Nanobody swaps against a PadR family regulator

The target is a PadR family transcriptional regulator from Oscillospiraceae: MSIKGSFKKGSLDMLVLALLTSGDKYGYEISQAIGERGSSVLRLPEGSLYPTLYRLEKDGHISSYRKQVGERRMRIYYHLEATGAEKLTELIEEYNAVNEAIQKILSGLGE

The starting nanobody, numbered sequentially along its chain, is: QVQLVESGGGLVQPGRSLRLSCAASGYTISGAAMAWYRQAPGKQRELVASIYTDDRIIYADSVKGRFTISRDNGKNTVYLQMNSLKPEDTAVYYCNVITESYWGQGTQVTVSS

Here is the predicted structure of the unmutated complex.
Amino acid sequence: MSIKGSFKKGSLDMLVLALLTSGDKYGYEISQAIGERGSSVLRLPEGSLYPTLYRLEKDGHISSYRKQVGERRMRIYYHLEATGAEKLTELIEEYNAVNEAIQKILSGLGE
Amino acid sequence: QVQLVESGGGLVQPGRSLRLSCAASGYTISGAAMAWYRQAPGKQRELVASIYTDDRIIYADSVKGRFTISRDNGKNTVYLQMNSLKPEDTAVYYCNVITESYWGQGTQVTVSS
């Protein structure tokens, strides 16, 4: 098991919800955005994302709909819901609090 | 450096209107996801309304149809127009930059006869 795999699992809810603040997206778009913005450290196969999407939808944080793209292709798009926006705020606050605590410990060691 | 300053709160009778303002400095709101939250005493903070980078808007069910979020990028300011106010809207209202977790100090809204 890689360190990358452990960090992805712990952060994925927050990253998915954050990406949806800029518009509805389909699964491949979300996966690609994570890889691009995470400098490829967080690259994940599209299939590894779908358990997270399923759980977020089941919890009411996102919703999905089918959209026809072109004549023969249907894609499933995901939409951020109000409870998902609230969850994102909580997740970012928790992440920032943990990161700040870690930085205080690390900076104290450099004294 | 980043400041969000809410204003426009006050004491009003039920059925009246208030307009809240959130002026940002040290941060440009025109490409940001912005939200209004509120917190009543003894309750958890809850989302009221949000406006996203593509100008999509989400409202809490309890305020839909009565409240309107908007922004003026030229004034770097987000607004919350609150119509048909009810006693249950009584809370401190906070402006928030969603992805950066910047918060204002809040403005009190009290709806009481």
């Amino acid at each position: 098991m890689s360190i990358k795999g452990s960090f992805k699992k712990g952060s994925l809810d927050m990253l998915v919800l954050a990406l949806l603040t800029s518009g509805d997206k389909y699964g491949y778009e979300i996966s690609q955005a994570i890889g691009e913005r995470g400098s490829s450290v967080l690259r994940l196969p599209e299939g590894s994302l779908y358990p997270t999407l399923y759980r977020l939808e089941k919890d009411g944080h996102i919703s999905s709909y089918r959209k026809q793209v072109g004549e023969r292709r249907m894609r499933i798009y995901y939409h951020l819901e109000a409870t998902g926006a609230e969850k994102l705020t909580e997740l970012i606050e928790e992440y920032n609090a943990v990161n700040e605590a870690i930085q205080k410990i690390l900076s104290g060691l450099g004294e | 450096q980043v400041q969000l300053v809410e204003s426009g709160g006050g004491l009003v009778q039920p059925g009246r209107s208030l307009r809240l303002s959130c002026a940002a400095s040290g941060y440009t709101i025109s490409g940001a996801a912005m939200a209004w939250y509120r917190q009543a005493p003894g309750k958890q903070r809850e989302l009221v309304a949000s406006i996203y980078t593509d100008d999509r808007i989400i409202y809490a069910d309890s305020v839909k149809g009565r409240f309107t979020i908007s922004r003026d990028n030229g004034k770097n300011t987000v607004y919350l127009q609150m119509n048909s106010l009810k006693p249950e809207d009584t809370a401190v209202y906070y402006c928030n930059v969603i992805t950066e977790s910047y918060w204002g100090q809040g403005t009190q809204v009290t709806v009481s006869s």

Every structure and binding outcome here comes from computation, and none from experiment.

What does Y52I do to the starting design, our first reference? The binder's Y52, in CDR2, rests against target residues T21 and L80. The swap is predicted to weaken binding, and the variant has no reliable pose. A short, branched isoleucine probably cannot cover the surface that a flat ring does.

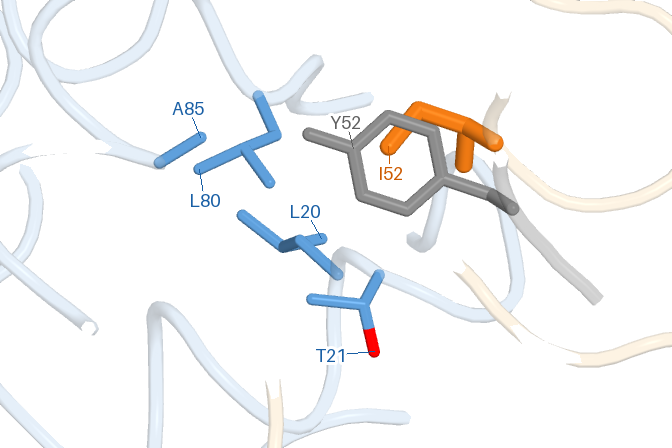
Y52I beside target L20, T21, L80 and A85, with the old side chain gray, the new one orange and the target's residues blue. Dashes in these pictures mark polar contacts in a single prediction; only those that persist from model to model count as bonds in the text.

How does T99A fare? The binder's T99, in CDR3, only grazes target T21 and I92. Alanine is computed to be unfavorable, leaving the placement of the nanobody uncertain. Such light contacts explain little, though threonine's branched side chain may help hold CDR3 in shape.

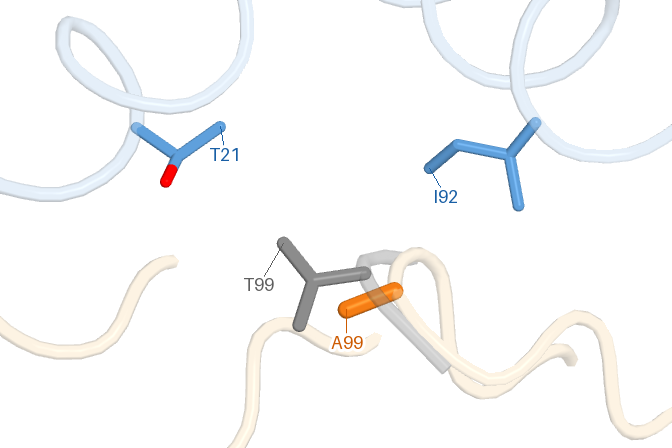
T99A with target T21 and I92.

What happens with R56P? In CDR2, the binder's R56 forms a salt bridge with target D24, hydrogen bonds to the backbone of L20 and lies against G23. The variant is predicted to bind far more weakly, with no dependable pose. Proline offers no hydrogen bond donor and restricts the backbone, so it may distort the loop as well.

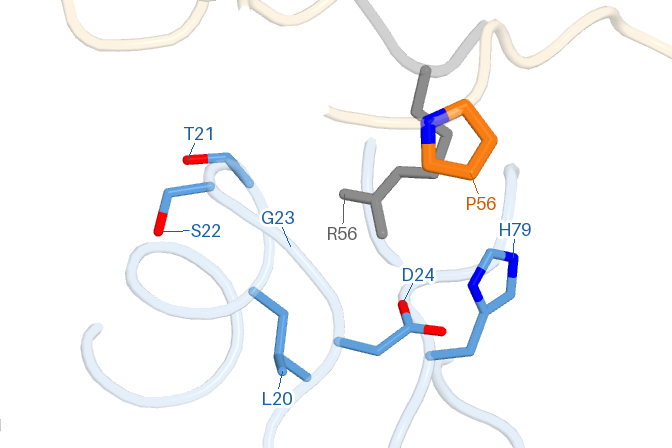
R56P laid onto the reference pose, near target L20, T21, S22, G23, D24 and H79.

What about Y52W? This trial puts a larger ring in place of the tyrosine that sits on target T21 and L80. It is predicted to be very harmful, and no convincing complex emerges. Taken with the isoleucine result, this suggests that the site needs a particular size and shape of side chain.

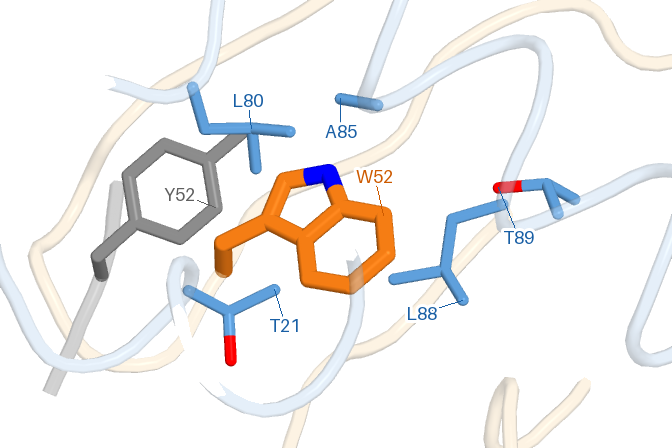
Y52W among target T21, L80, A85, L88 and T89.

How does the pair Y52F+T99V do? The binder's Y52 leans on target T21 and L80, while its T99 brushes T21 and I92. Together the swaps are predicted to strengthen binding, and this design becomes the reference. Both new residues keep the old contacts. Each swap sheds a hydroxyl while largely preserving shape, which may suit these mostly nonpolar contacts, but neither can be credited alone.

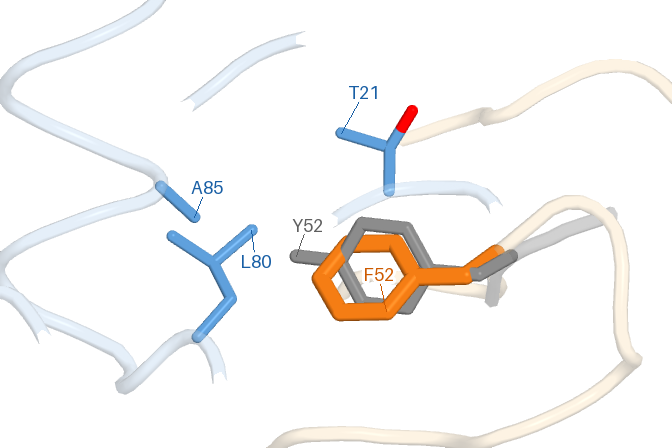
Y52F with target T21, L80 and A85.

What follows from F52Y+S101L? The binder's F52 sits on target T21 and L80, and its S101, in CDR3, lightly meets target I92, E93 and N96. The pair is computed to be strongly unfavorable and yields no trustworthy pose. Since the starting design accommodates tyrosine at 52, the leucine may contribute, but this trial does not separate the two.

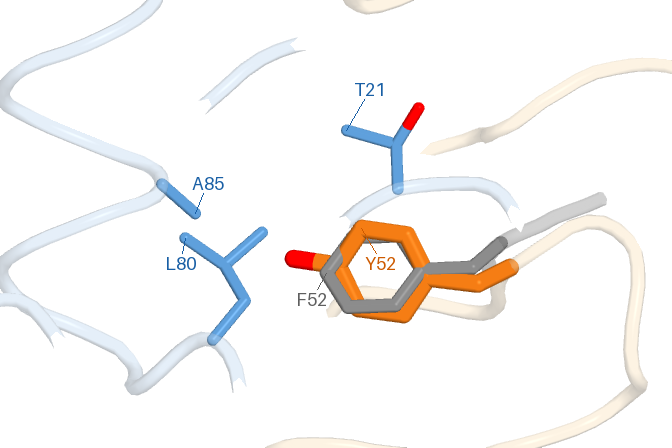
F52Y with target T21, L80 and A85.

What is the effect of I58V? In the reference, the binder's I58, in CDR2, presses against target E81 and A82. Valine is predicted to be helpful and is carried forward. It keeps the contact with A82 but not E81, and the binder's R56 loses its hydrogen bond to the target's L20 backbone and its packing against H79. These losses do not explain the gain, although a smaller side chain might sit more easily here.

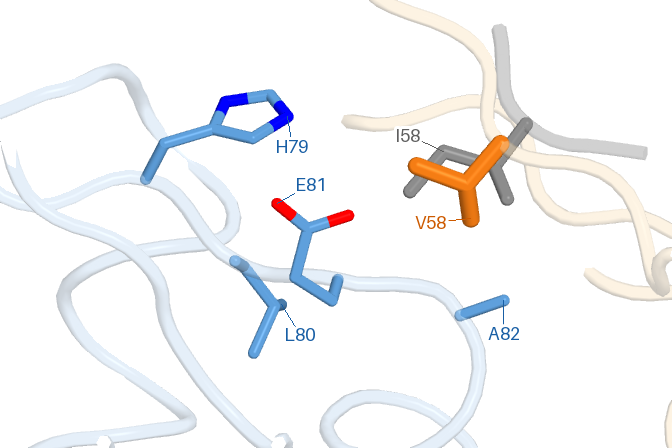
I58V next to target H79, L80, E81 and A82.

Where does R56Y+Y59I lead? The binder's R56 now pairs with the charge of target D24 and hydrogen bonds to H79, while its Y59, also in CDR2, scarcely reaches target A82. The pair is predicted to weaken binding greatly, and the model finds no clear pose. Position 56 has more contacts at stake, but either swap could be responsible.

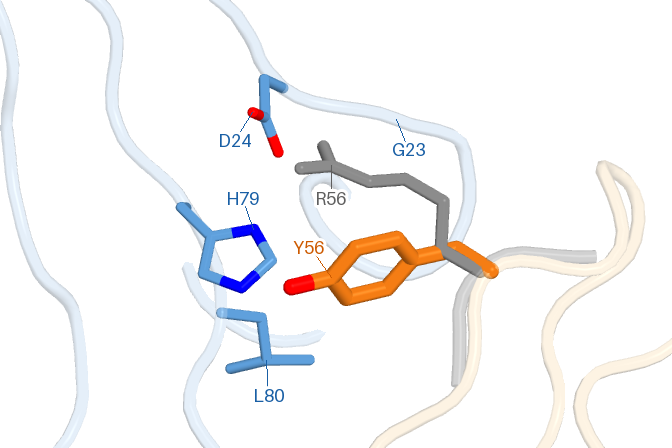
R56Y laid onto the reference pose, near target G23, D24, H79 and L80.

How does F52Y+T53A compare? The binder's F52 covers target T21, L80 and A85. Its neighbor T53 hydrogen bonds to the backbone of target T21 through both its own backbone and its side chain. This variant is predicted to bind much more weakly. Y52 keeps T21 and L80 but loses A85. A53 retains the backbone bond and touches target S22, which the binder's D54 no longer does. Alanine cannot make the side-chain bond, a plausible cost, though the tyrosine may share the blame.

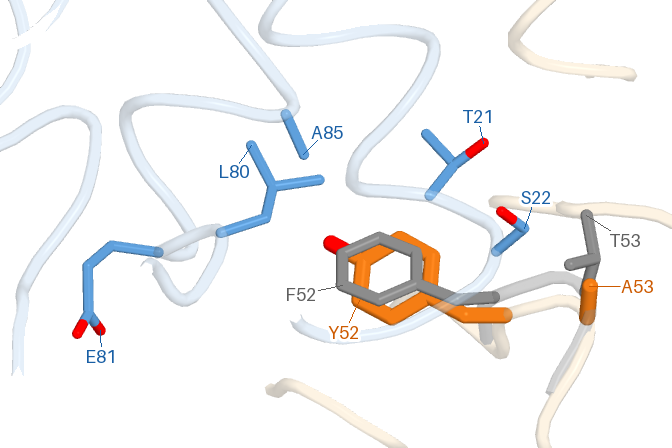
F52Y+T53A with target T21, S22, L80, E81 and A85.

What comes of I98W+S101T in CDR3? The binder's I98 makes a hydrophobic contact with target L88, and its S101 skims target I92, E93 and N96. The combination is predicted to be very harmful, with no settled pose. Tryptophan is much the larger change and may crowd the target helix, but it is not tried alone.

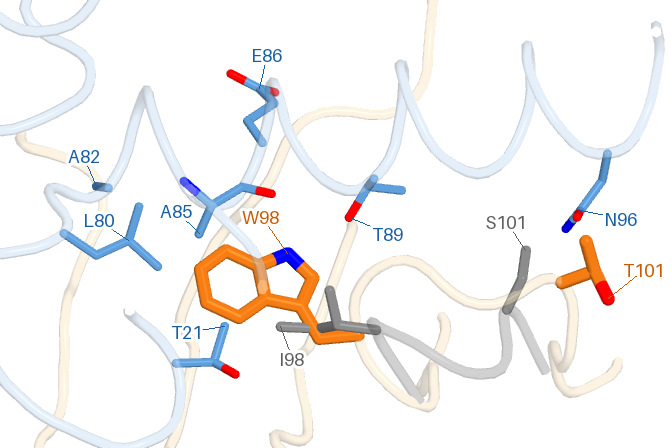
I98W+S101T laid onto the reference pose, with target T21, L80, A82, A85, E86, T89 and N96.

What does R56Y do by itself? It again replaces the arginine that bonds to target D24 and H79, this time leaving the binder's Y59 in place. The swap is computed to be highly unfavorable, and the pose is again uncertain. Tyrosine alone is therefore enough to account for the earlier result with Y59I. Its rigid ring may fit poorly beside this polar patch.

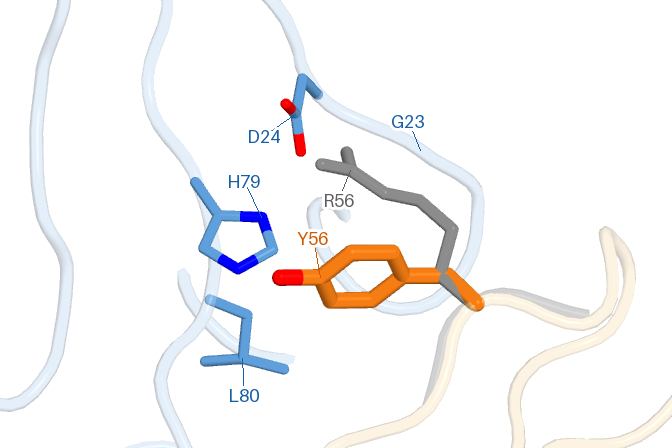
R56Y alone, laid onto the reference pose near target G23, D24, H79 and L80.

And R56I+S101Y? The binder's R56 holds target D24 and H79, while its S101 has only faint contact with target I92, E93 and N96. The pair is predicted to be harmless but no real gain, so the reference stays. The pose shifts, with I56 lying against target E81 and A82, and Y101 against target I92 and N96. The binder's Y37 trades target T89 for E93, its V58 gains E86, and its A33 leaves T21. New packing seems to offset the lost contacts.

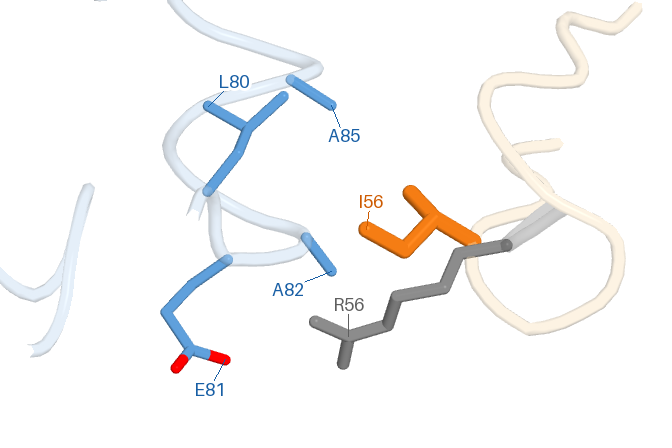
R56I, with the old binder laid onto the new pose, near target L80, E81, A82 and A85.

How does V99S turn out? The binder's V99 has just a glancing contact with target I92. Serine is predicted to weaken binding sharply, and no reliable pose remains. Threonine and valine both branch at the beta carbon, whereas alanine and serine do not, so this position may matter mainly for supporting the shape of CDR3.

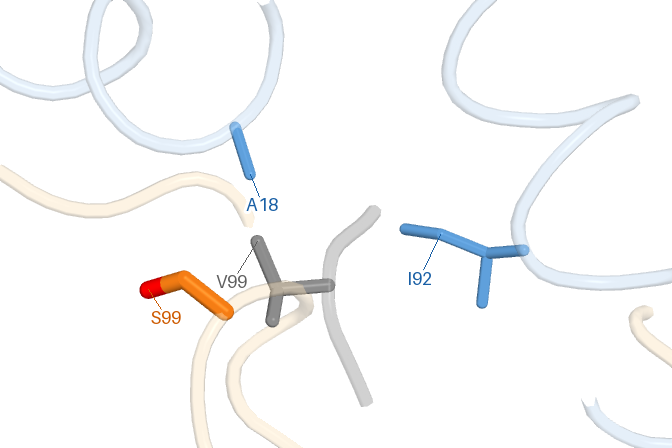
V99S with target A18 and I92.

What happens under F52T+Y59F? The binder's F52 spans target T21, L80 and A85, and its Y59 grazes A82. Much weaker binding is predicted. T52 reaches only T21, while F59 grazes A82 as before. The binder's T53 also loses its side-chain bond to the T21 backbone, and its D54 loses target S22. Removing the ring at 52 is the likelier cause, since the losses cluster around it, though the swaps are not separated.

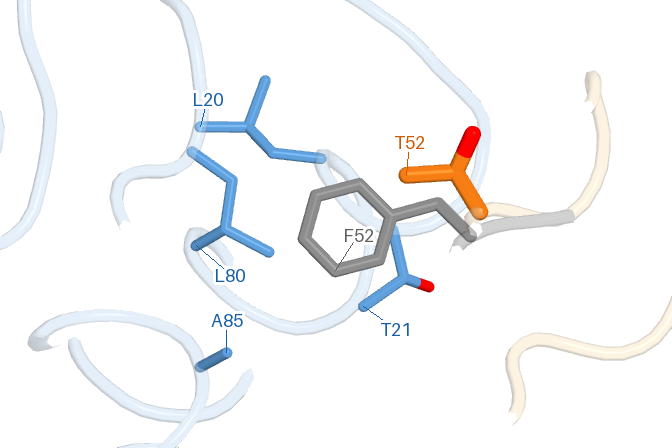
F52T with target L20, T21, L80 and A85.

What does R56Q+Y59M bring? The binder's R56 has its salt bridge to target D24 and hydrogen bond to H79, and its Y59 is only marginally in touch with A82. The variant is predicted to bind more tightly and becomes the reference. Q56 hydrogen bonds to both D24 and H79, M59 stays marginal, and the binder's F52 loses target A85. A neutral amide evidently can serve this polar patch, but the gain belongs to the pair.

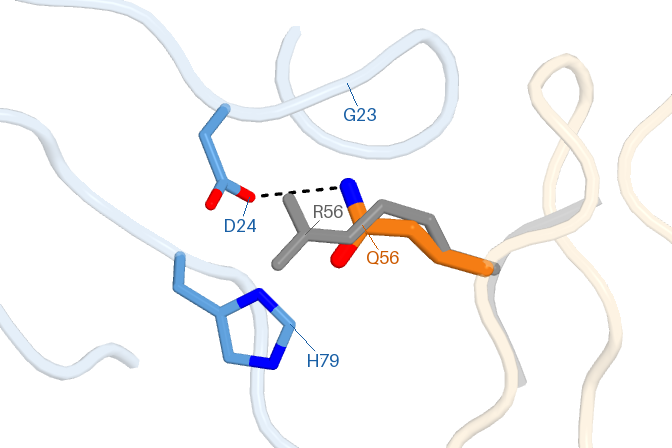
R56Q facing target G23, D24 and H79.

How about T53S? The binder's T53 bonds to the target's T21 backbone through its backbone and hydroxyl, and also rests on S22. Serine is predicted to be harmless, with binding about level, and the reference keeps threonine. S53 preserves the hydrogen bonds but loses S22, while the binder's F52 regains target A85. The hydroxyl appears to matter more than the methyl group.

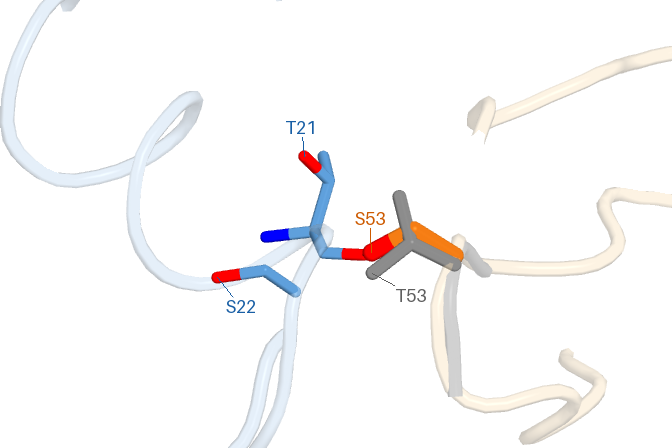
T53S beside target T21 and S22.

What is the result of T53H+V58L? The binder's T53 engages the target's T21 backbone and S22, and its V58 currently touches E81 and A82. The pair is computed to be very unfavorable. H53 keeps the backbone-to-backbone bond, turns its side-chain bond to the T21 side chain, and lies against T21 and S22. L58 touches the same residues as valine. Elsewhere, the binder's A33 loses target T21, its Y37 loses E86, and its Q56 loses the bond to D24. Added bulk at either position may nudge the binder out of place.

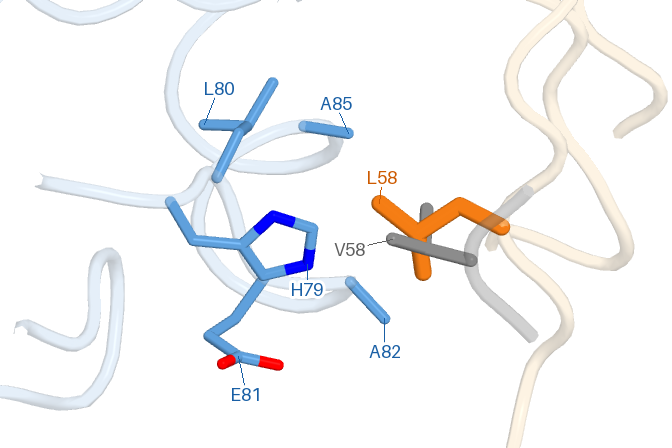
V58L with target H79, L80, E81, A82 and A85.

How does F52L+N96D perform? The binder's F52 lies on target T21 and L80, and the binder's own N96, in CDR3, just brushes target T89. These swaps are predicted to be very harmful. L52 keeps only T21, D96 makes no consistent target contact, and the binder's Y37 loses target E86. Leucine may cover too little surface, and a new negative charge may be unwelcome near the target's acidic helix. Their shares are unknown.

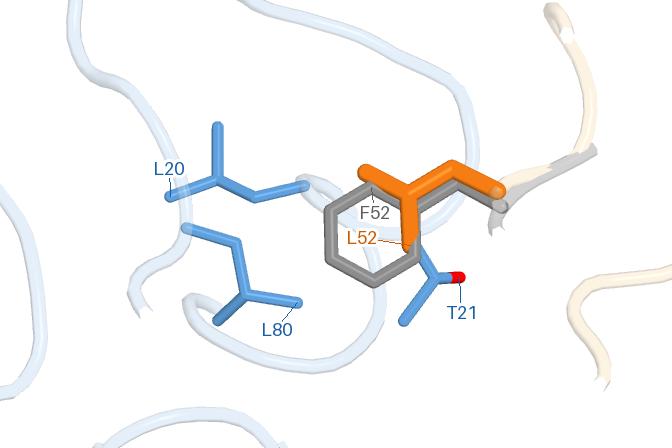
F52L with target L20, T21 and L80.

The best design overall carries Y52F+R56Q+I58V+Y59M+T99V. It has a confidently modelled interface and is predicted to bind far more tightly than the start: QVQLVESGGGLVQPGRSLRLSCAASGYTISGAAMAWYRQAPGKQRELVASIFTDDQIVMADSVKGRFTISRDNGKNTVYLQMNSLKPEDTAVYYCNVIVESYWGQGTQVTVSS

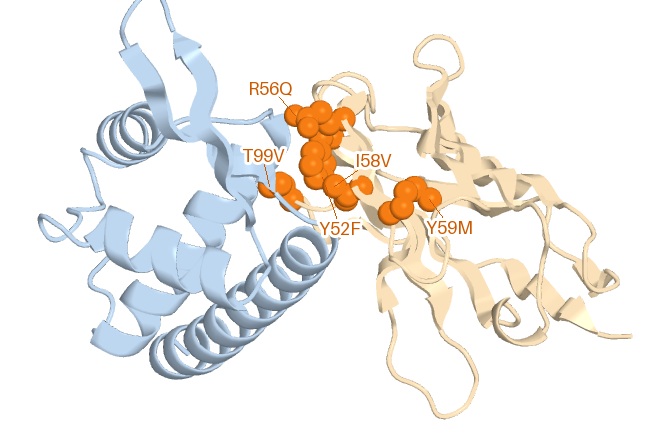
The whole final complex, with the target pale blue, the binder pale orange and the side chains that differ from the start as orange spheres.

So what does this target want from a binder? In CDR2, the predictions favor a single aromatic ring at 52, preferably phenylalanine, over target T21 and L80. They favor threonine or serine at 53 to bond with the target's T21 backbone, a flexible polar residue such as glutamine at 56 for target D24 and H79, and a compact valine at 58 against target A82. In CDR3, they favor keeping isoleucine at 98 against target L88 and a beta-branched residue at 99. Methionine at 59 is supported only as part of a pair.

The remaining contacts come from positions that no trial changes. The binder's A33 meets target T21, while its framework residues Y37, L47 and W103 lie along target A82, E86 and T89, and its R45 and W103 bond to target E93.

The predictions argue against isoleucine or tryptophan at binder position 52, proline or tyrosine at 56, and alanine or serine at 99. On the less certain evidence of paired swaps, they also disfavor leucine or threonine at 52, alanine or histidine at 53, leucine at 58 and tryptophan at 98.